# Side-chain changes in a minibinder against serine acetyltransferase

The target is serine acetyltransferase from Vibrionaceae.

Target sequence: MLLLIRLVTYCIRRILGINSQISYQCAIGRRVRLPHRGDGVIISKYASIGNGVTIFQQVTIGINESKDEKNKKIIIGDGCYISSGAKIISCRLGDNVKVAPNRVVYKDANDNETLL

Starting binder: QIQIDPDDSDDDIYQQMLIALQTDDPEYIAKFYKRVLKKKAGKKFSKKVRKLMGLASIISILAKIAANN

The predicted pose of the binder on its target:
Amino acid sequence: MLLLIRLVTYCIRRILGINSQISYQCAIGRRVRLPHRGDGVIISKYASIGNGVTIFQQVTIGINESKDEKNKKIIIGDGCYISSGAKIISCRLGDNVKVAPNRVVYKDANDNETLL
Amino acid sequence: QIQIDPDDSDDDIYQQMLIALQTDDPEYIAKFYKRVLKKKAGKKFSKKVRKLMGLASIISILAKIAANN
């Protein structure tokens, strides 16, 4: 029964201390790490996350709802390091981008940039 | 769609399983668990991975029962 499956899954998540909202539809590469069990992490279905990306607690990878569907996507390249509390909104980050804590990012960034 | 390689380290597999459990869909969790089992056939998991797999197996069993109804 689908209701039972959802209840059991909820209980398991509570036992593990999981408090995140990650869409199953988003793309997540290999060797992705969410320190602190992804506490407070929110990831939109429009997101594509590359390999070896680190996403700290309280990060939001979301959309600008006022954009057309084609412009809602969030693309995070390989090796990006997204510090706690950062908000990545409908943009493209190249490879090895580092995002400072609590930074709001809504513009594209090139490879190897550090966004302070 | 969480990517996994059977030759990844136990720690990498642990982290990907933990991310799968953070998704909003129990049926996806069950499918991902089965993928991990198939890709790691014949290989032992570490203690921490086994614990996480044990919890995910409950979801997978329930999903299998539901599918057979």
């Amino acid at each position: 029964m689908l209701l039972l499956i959802r209840l059991v899954t909820y209980c398991i998540r509570r036992i593990l201390g999981i408090n995140s909202q990650i869409s199953y539809q988003c793309a997540i590469g290999r060797r992705v790490r969410l320190p602190h069990r992804g506490d407070g992490v929110i990831i939109s279905k429009y997101a594509s996350i590359g390999n070896g990306v680190t996403i700290f607690q309280q990060v939001t990878i979301g959309i600008n709802e006022s954009k057309d569907e084609k412009n809602k996507k969030i693309i995070i390249g390989d090796g990006c390091y997204i510090s706690s509390g950062a908000k990545i909104i409908s943009c493209r980050l190249g490879d090895n981008v580092k995002v400072a804590p609590n930074r709001v990012v809504y513009k594209d960034a090139n490879d190897n940039e550090t966004l302070l | 769609q969480i990517q996994i390689d059977p030759d990844d380290s136990d720690d990498d597999i642990y982290q990907q399983m933990l991310i799968a459990l953070q998704t909003d869909d129990p049926e996806y969790i069950a499918k991902f668990y089965k993928r991990v089992l198939k890709k790691k056939a014949g290989k032992k998991f570490s203690k921490k991975v086994r614990k996480l797999m044990g919890l995910a197996s409950i979801i997978s069993i329930l999903a299998k029962i539901a599918a057979n109804n």

None of these binders has been made or tested, and all structures and binding effects are predictions.

## 1. Position 1

The first candidate puts methionine in place of the binder's N-terminal Gln1, whose backbone hydrogen-bonds to that of target Cys26 and Ile28. With this change, the complex is predicted to be less stable. Methionine only grazes these residues, and the lost backbone pairing may explain the decline. The starting design remains the running best.

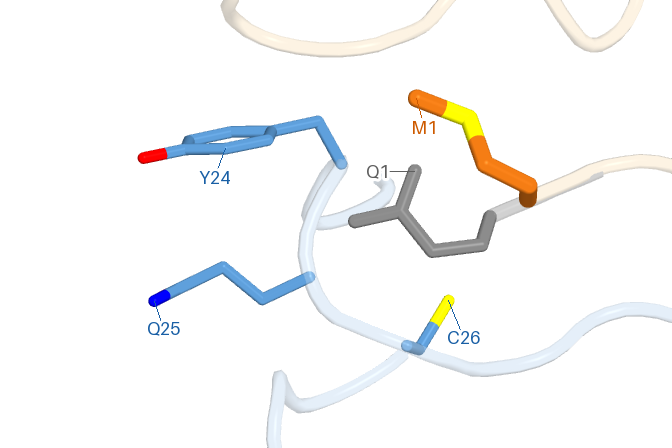
Methionine (orange) in place of Gln1 (gray), beside target Tyr24, Gln25 and Cys26 (blue). These views use one predicted model apiece and draw its polar contacts as dashes; the discussion ignores those that don't recur across predictions.

## 2. Position 21

Phenylalanine stands in place of Leu21, a first-helix residue whose backbone hydrogen-bonds to target Arg13. Predicted affinity turns out higher. The bond persists, and the ring settles against target Ile12, Leu16 and Ile18, probably burying hydrophobic surface that leucine leaves exposed. The change is carried forward.

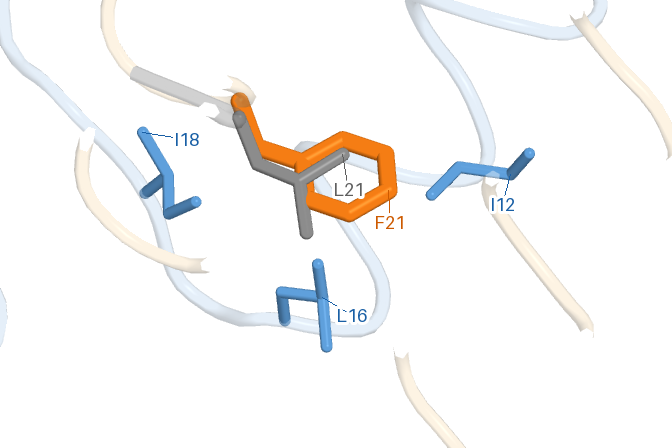
Phenylalanine in place of Leu21, with target Ile12, Leu16 and Ile18.

## 3. Positions 11, 22 and 65

This candidate has alanine in place of Asp11, valine in place of Gln22 and methionine in place of Ile65. In the first helix, Asp11 forms a salt bridge with target Arg33, while Gln22 contacts target Arg13, Ile18, Ser20, Ile22 and Arg37. Ile65, in the third, touches target Met1.

The binder is expected to bind far less avidly, and the changes are dropped. The model cannot place it reliably on the target, so contacts offer no explanation and no single change can be blamed.

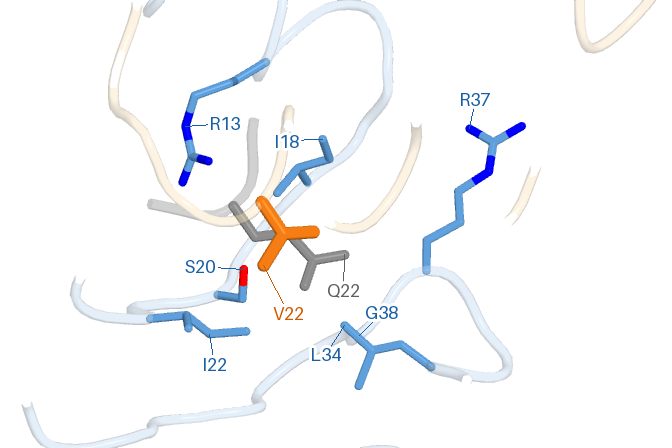
Valine in place of Gln22, with target residues including Arg13, Ser20, Ile22 and Arg37.

## 4. Position 1

Glycine goes in place of Gln1, which pairs with the target backbone at Cys26 and Ile28. This leaves the modelled hold about as it was, and the running best stands. Glycine keeps the pairing and extends it to target Tyr24, suggesting that the glutamine side chain is dispensable.

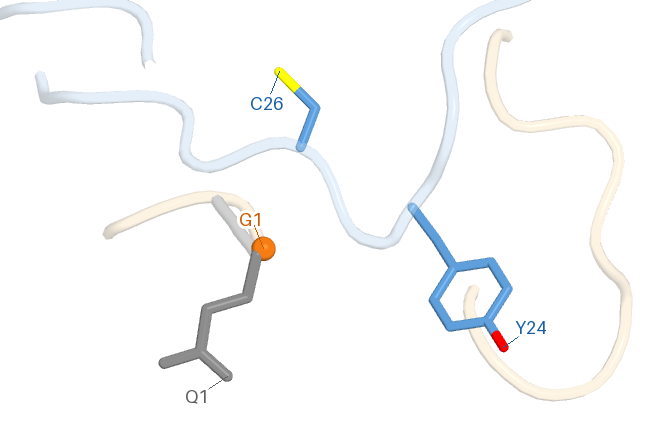
Glycine in place of Gln1, near target Tyr24 and Cys26.

## 5. Positions 23, 24 and 25

Where the first helix runs into a loop, valine goes in place of Thr23, leucine in place of Asp24 and valine in place of Asp25. The outer two residues rest against target Tyr24, and Asp24 forms a salt bridge with target Arg13.

Assuming the binder acquires all three, the computed complex is far less stable, so none is kept. Both valines still meet target Tyr24, but leucine cannot form the salt bridge. Removing two acids beside an arginine-rich surface is a plausible cause, though the changes are not separated.

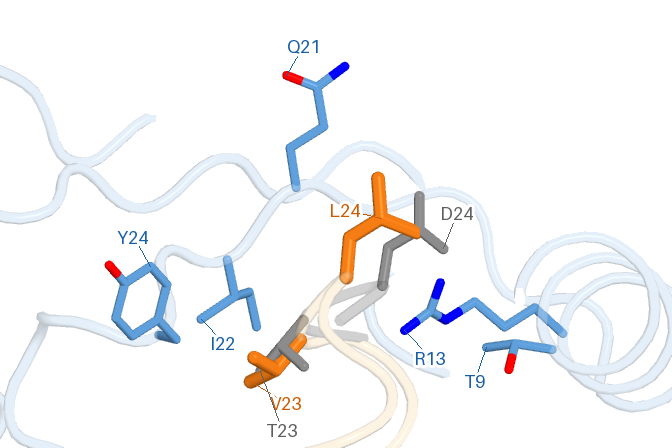
Valine in place of Thr23 and leucine in place of Asp24, near target Arg13, Ile22 and Tyr24.

## 6. Positions 1, 24 and 58

Here asparagine stands in place of Gln1, serine in place of Asp24 and lysine in place of third-helix Ile58. The old residues respectively pair with target Cys26 and Ile28, bridge to target Arg13 and brush target Val8.

Computed affinity comes out lower, and the candidate is set aside. Asparagine bonds to the target backbone at Tyr24 and Cys26, serine touches Arg13 without a salt bridge, and lysine finds no lasting partner. Losing either the original pairing or the bridge could contribute.

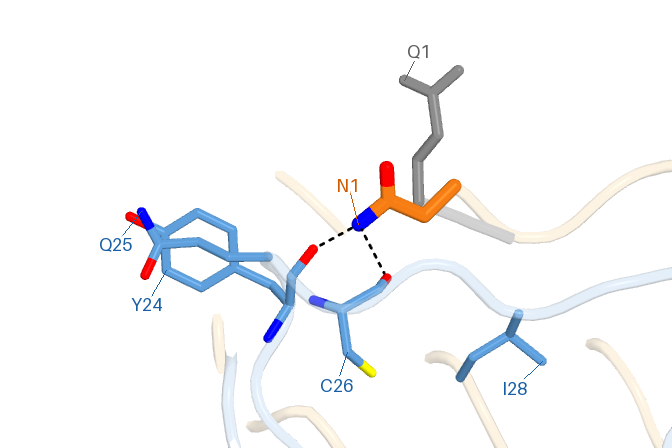
Asparagine in place of Gln1, with target Tyr24, Gln25, Cys26 and Ile28.

## 7. Position 19

Leucine goes in place of Ile19, which reaches from the first helix to target Val32 and Leu34. The binder is predicted to bind much as before, and isoleucine stays. Leucine contacts target Ile28 and Leu34, apparently trading one hydrophobic partner for a comparable one.

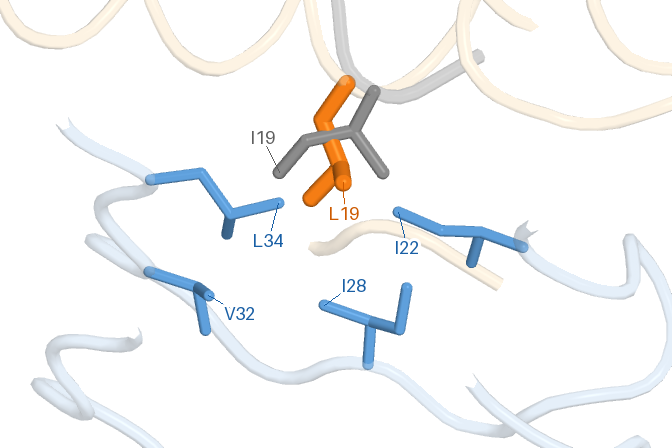
Leucine in place of Ile19, among target Ile22, Ile28, Val32 and Leu34.

## 8. Position 25

This candidate has glutamate in place of Asp25, a loop residue lying against target Tyr24. The change leaves the predicted hold tighter than that of the running best. Glutamate keeps the tyrosine contact and adds a salt bridge to target Arg6, probably because its extra methylene carries the charge farther. It is carried forward.

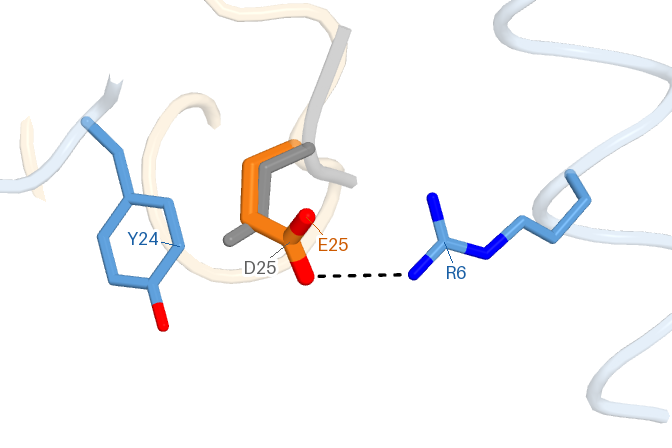
Glutamate in place of Asp25, with target Arg6 and Tyr24.

## 9. Position 21

Leucine returns in place of Phe21, whose ring covers target Ile12 and Leu16. On this reversion, the complex is predicted to be far less stable. The backbone bond to target Arg13 survives but the packing disappears, which supports the inference that the ring's hydrophobic contact matters. Phenylalanine stays.

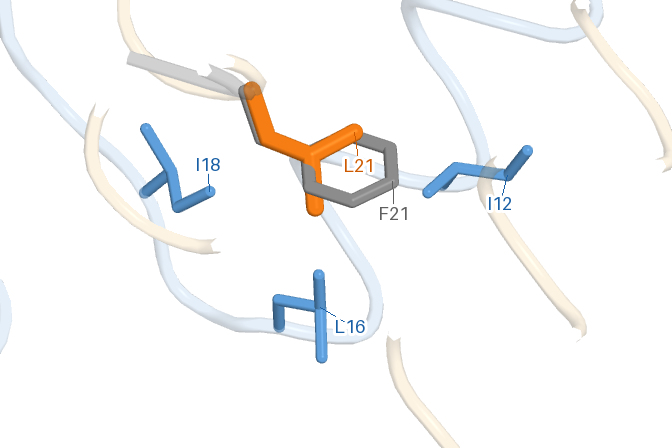
Leucine in place of Phe21, facing target Ile12, Leu16 and Ile18.

## 10. Position 3

Glutamate stands in place of Gln3, which in the N-terminal loop pairs with the backbone of target Ile28 and touches target Gly29 and Arg30. Modelled affinity turns out lower, and glutamine is retained. The local contacts are unchanged and do not explain this; no salt bridge forms despite the nearby arginine.

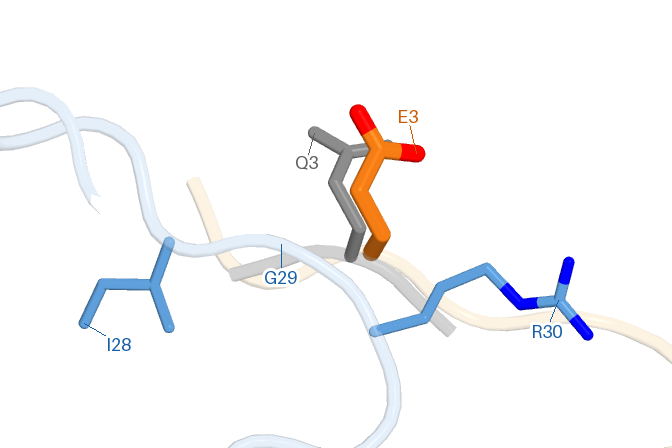
Glutamate in place of Gln3, beside target Ile28, Gly29 and Arg30.

## 11. Position 22

Serine goes in place of Gln22, which lies against target Ile18, Ser20 and Ile22 and hydrogen-bonds to target Arg13, Ile22 and Arg37. By prediction, the binder may well bind about as before, so the running best stands. Serine keeps the backbone bonds to Arg13 and Ile22, and a new bond to Ser20 perhaps offsets the lost Ile18 and Arg37 contacts.

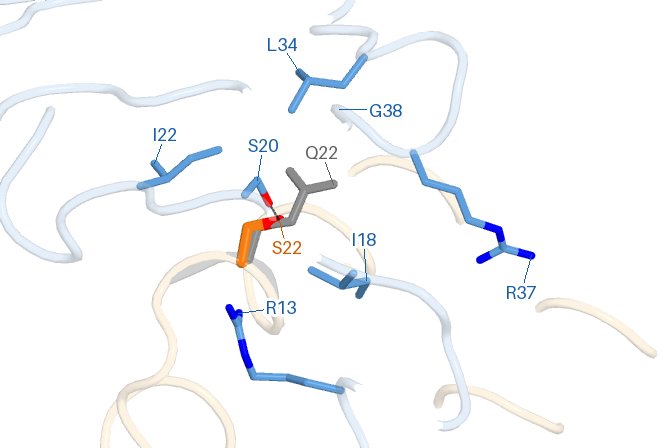
Serine in place of Gln22, with target residues including Arg13, Ser20 and Ile22.

## 12. Position 16

This candidate puts histidine in place of first-helix Gln16, which hydrogen-bonds to the target backbone at Gly29 and Val32. The computed hold is looser, and the change is dropped. Histidine instead touches target Arg30 and bonds to the backbone of target Arg31. Its rigid ring may fit less well, but the lost bonds are an incomplete explanation, since candidate 11 loses them at no apparent cost.

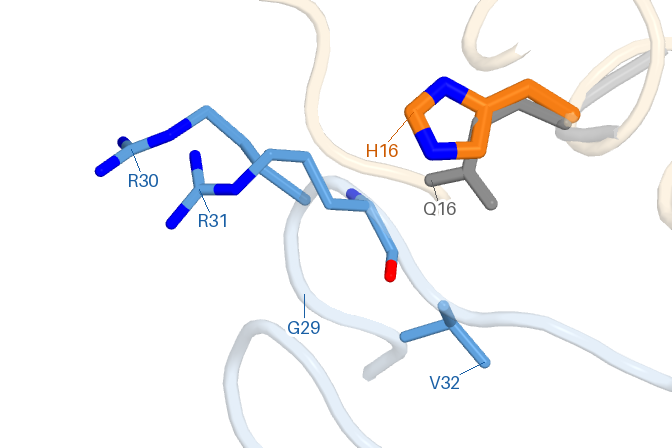
Histidine in place of Gln16, along target Gly29 to Val32.

## 13. Positions 1, 28 and 63

Glycine goes in place of Gln1, phenylalanine in place of second-helix Tyr28 and valine in place of third-helix Ala63. The old residues respectively pair with target Cys26 and Ile28, rest on target Tyr24 and graze target Ile5.

Assuming the binder acquires all three, the modelled complex is more stable, and this becomes the running best. The new residues keep the same partners, so the contacts do not explain the gain. Glycine alone was neutral earlier, but no individual change can be credited.

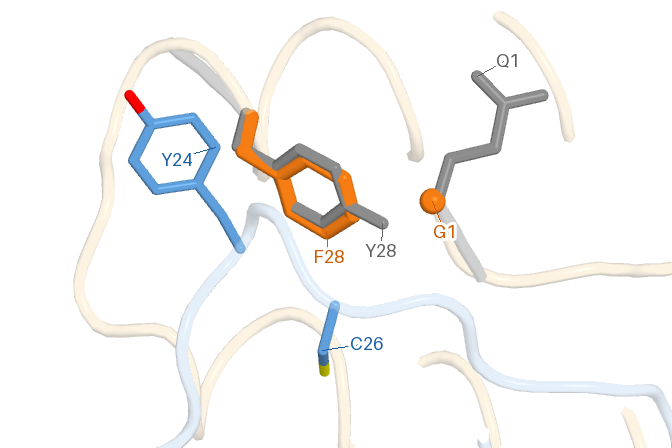
Glycine in place of Gln1 and phenylalanine in place of Tyr28, with target Tyr24 and Cys26.

## 14. Position 21

Glutamate stands in place of Phe21, the ring against target Ile12 and Leu16. Predicted affinity proves far lower, and phenylalanine is kept. Glutamate retains the Leu16 contact and the backbone bond to target Arg13 but loses Ile12. A carboxylate is probably costly to desolvate against this nonpolar patch.

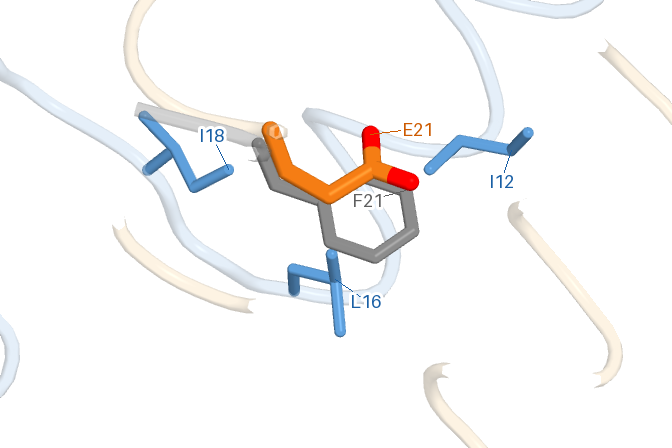
Glutamate in place of Phe21, near target Ile12, Leu16 and Ile18.

## 15. Positions 21, 62 and 66

This candidate has methionine in place of Phe21 and, in the third helix, arginine in place of Leu62 and valine in place of Ala66. Phe21 covers target Ile12 and Leu16, Leu62 meets target Ile5 and Val8, and Ala66 touches target Met1.

The binder is expected to bind far less avidly, and nothing is retained. Methionine keeps the ring's partners and valine adds target Ile5, whereas arginine only skims Ile5. Placing a charge by a hydrophobic face and removing the aromatic ring may both contribute.

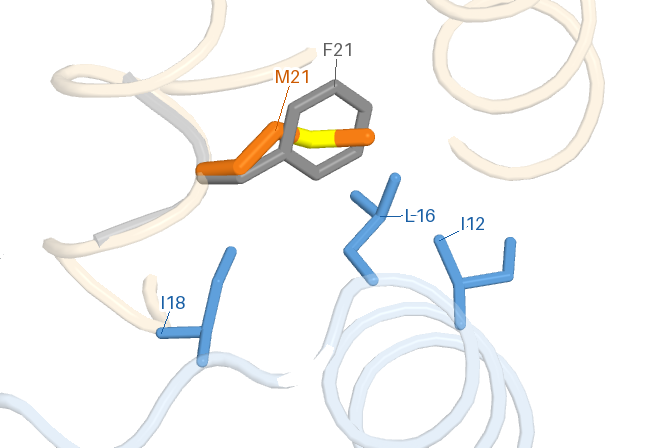
Methionine in place of Phe21, beside target Ile12, Leu16 and Ile18.

## 16. Position 66

Glutamate goes in place of Ala66, which touches target Met1. This leaves the predicted hold essentially as it was, and alanine stays. Glutamate reaches target Met1, Leu2 and Ile5, a gain perhaps cancelled as binder Asp24 and Pro26 lose contacts with target Arg6, and binder Ile65 with Met1.

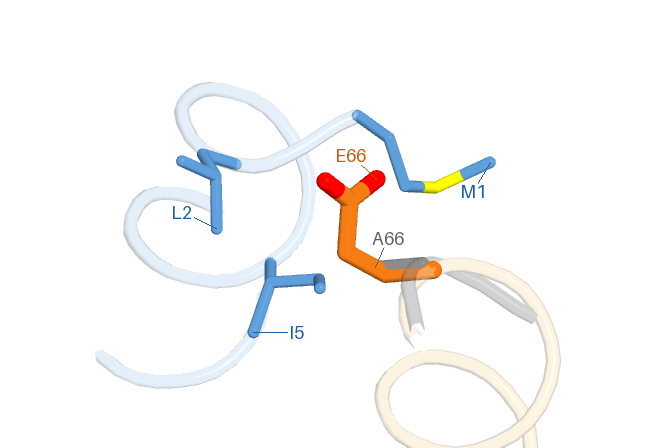
Glutamate in place of Ala66, with target Met1, Leu2 and Ile5.

## 17. Positions 14, 58 and 62

Arginine stands in place of first-helix Tyr14, valine in place of Ile58 and tyrosine in place of Leu62. Tyr14 hydrogen-bonds to target Arg37, Ile58 brushes target Val8, and Leu62 meets target Ile5 and Val8.

With these changes, the complex is computed to be less stable, and they are dropped. Arginine has no steady partner, valine still only brushes Val8, and tyrosine shifts to target Leu4 and Val8. The lost hydrogen bond, repulsion from Arg37 or the altered packing could each be responsible.

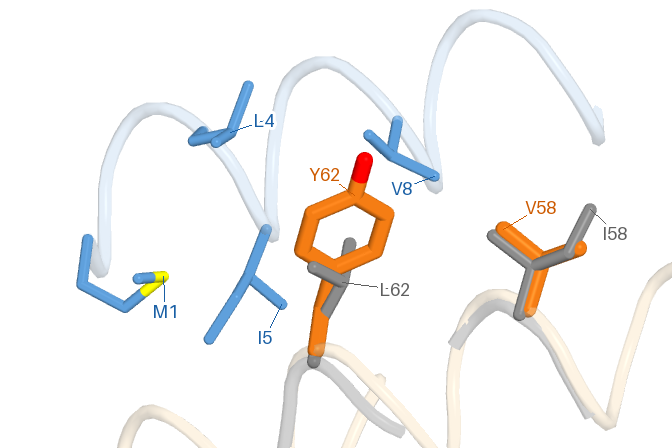
Tyrosine in place of Leu62 and valine in place of Ile58, near target Met1, Leu4, Ile5 and Val8.

## The resulting design and what the target favors

Candidate 13 is the best overall and is predicted to bind far better than the start, with a confidently modelled interface. It carries Gly1, Phe21, Glu25, Phe28 and Val63.

Final binder: GIQIDPDDSDDDIYQQMLIAFQTDEPEFIAKFYKRVLKKKAGKKFSKKVRKLMGLASIISILVKIAANN

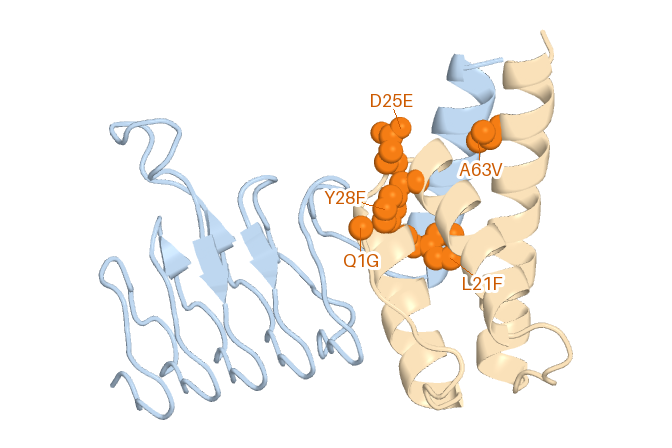
The final complex, with the target pale blue, the binder pale orange and side chains that differ from the start as orange spheres.

The predictions most clearly favor phenylalanine at binder position 21, over target Ile12 and Leu16, and glutamate at 25, within reach of target Arg6. Leucine and glutamate at 21 are strongly disfavored.

Around these, the modelled interface pairs binder acids at 8, 11, 12 and 24 with target arginines, and lays aliphatic side chains at 52, 55, 59 and 62 along the target's helix. Candidates that remove the acid at 11 or 24, or replace Tyr14 or Leu62, fare worse, though always with other changes present. An added acid is not automatically useful, since glutamine is preferred to glutamate at 3.

The predictions also favor glutamine over histidine at 16, and an N-terminus that keeps its backbone pairing with target Cys26 and Ile28, as glycine and glutamine do and methionine does not. Binder position 19 accepts either isoleucine or leucine, and position 22 either of two polar residues, glutamine or serine.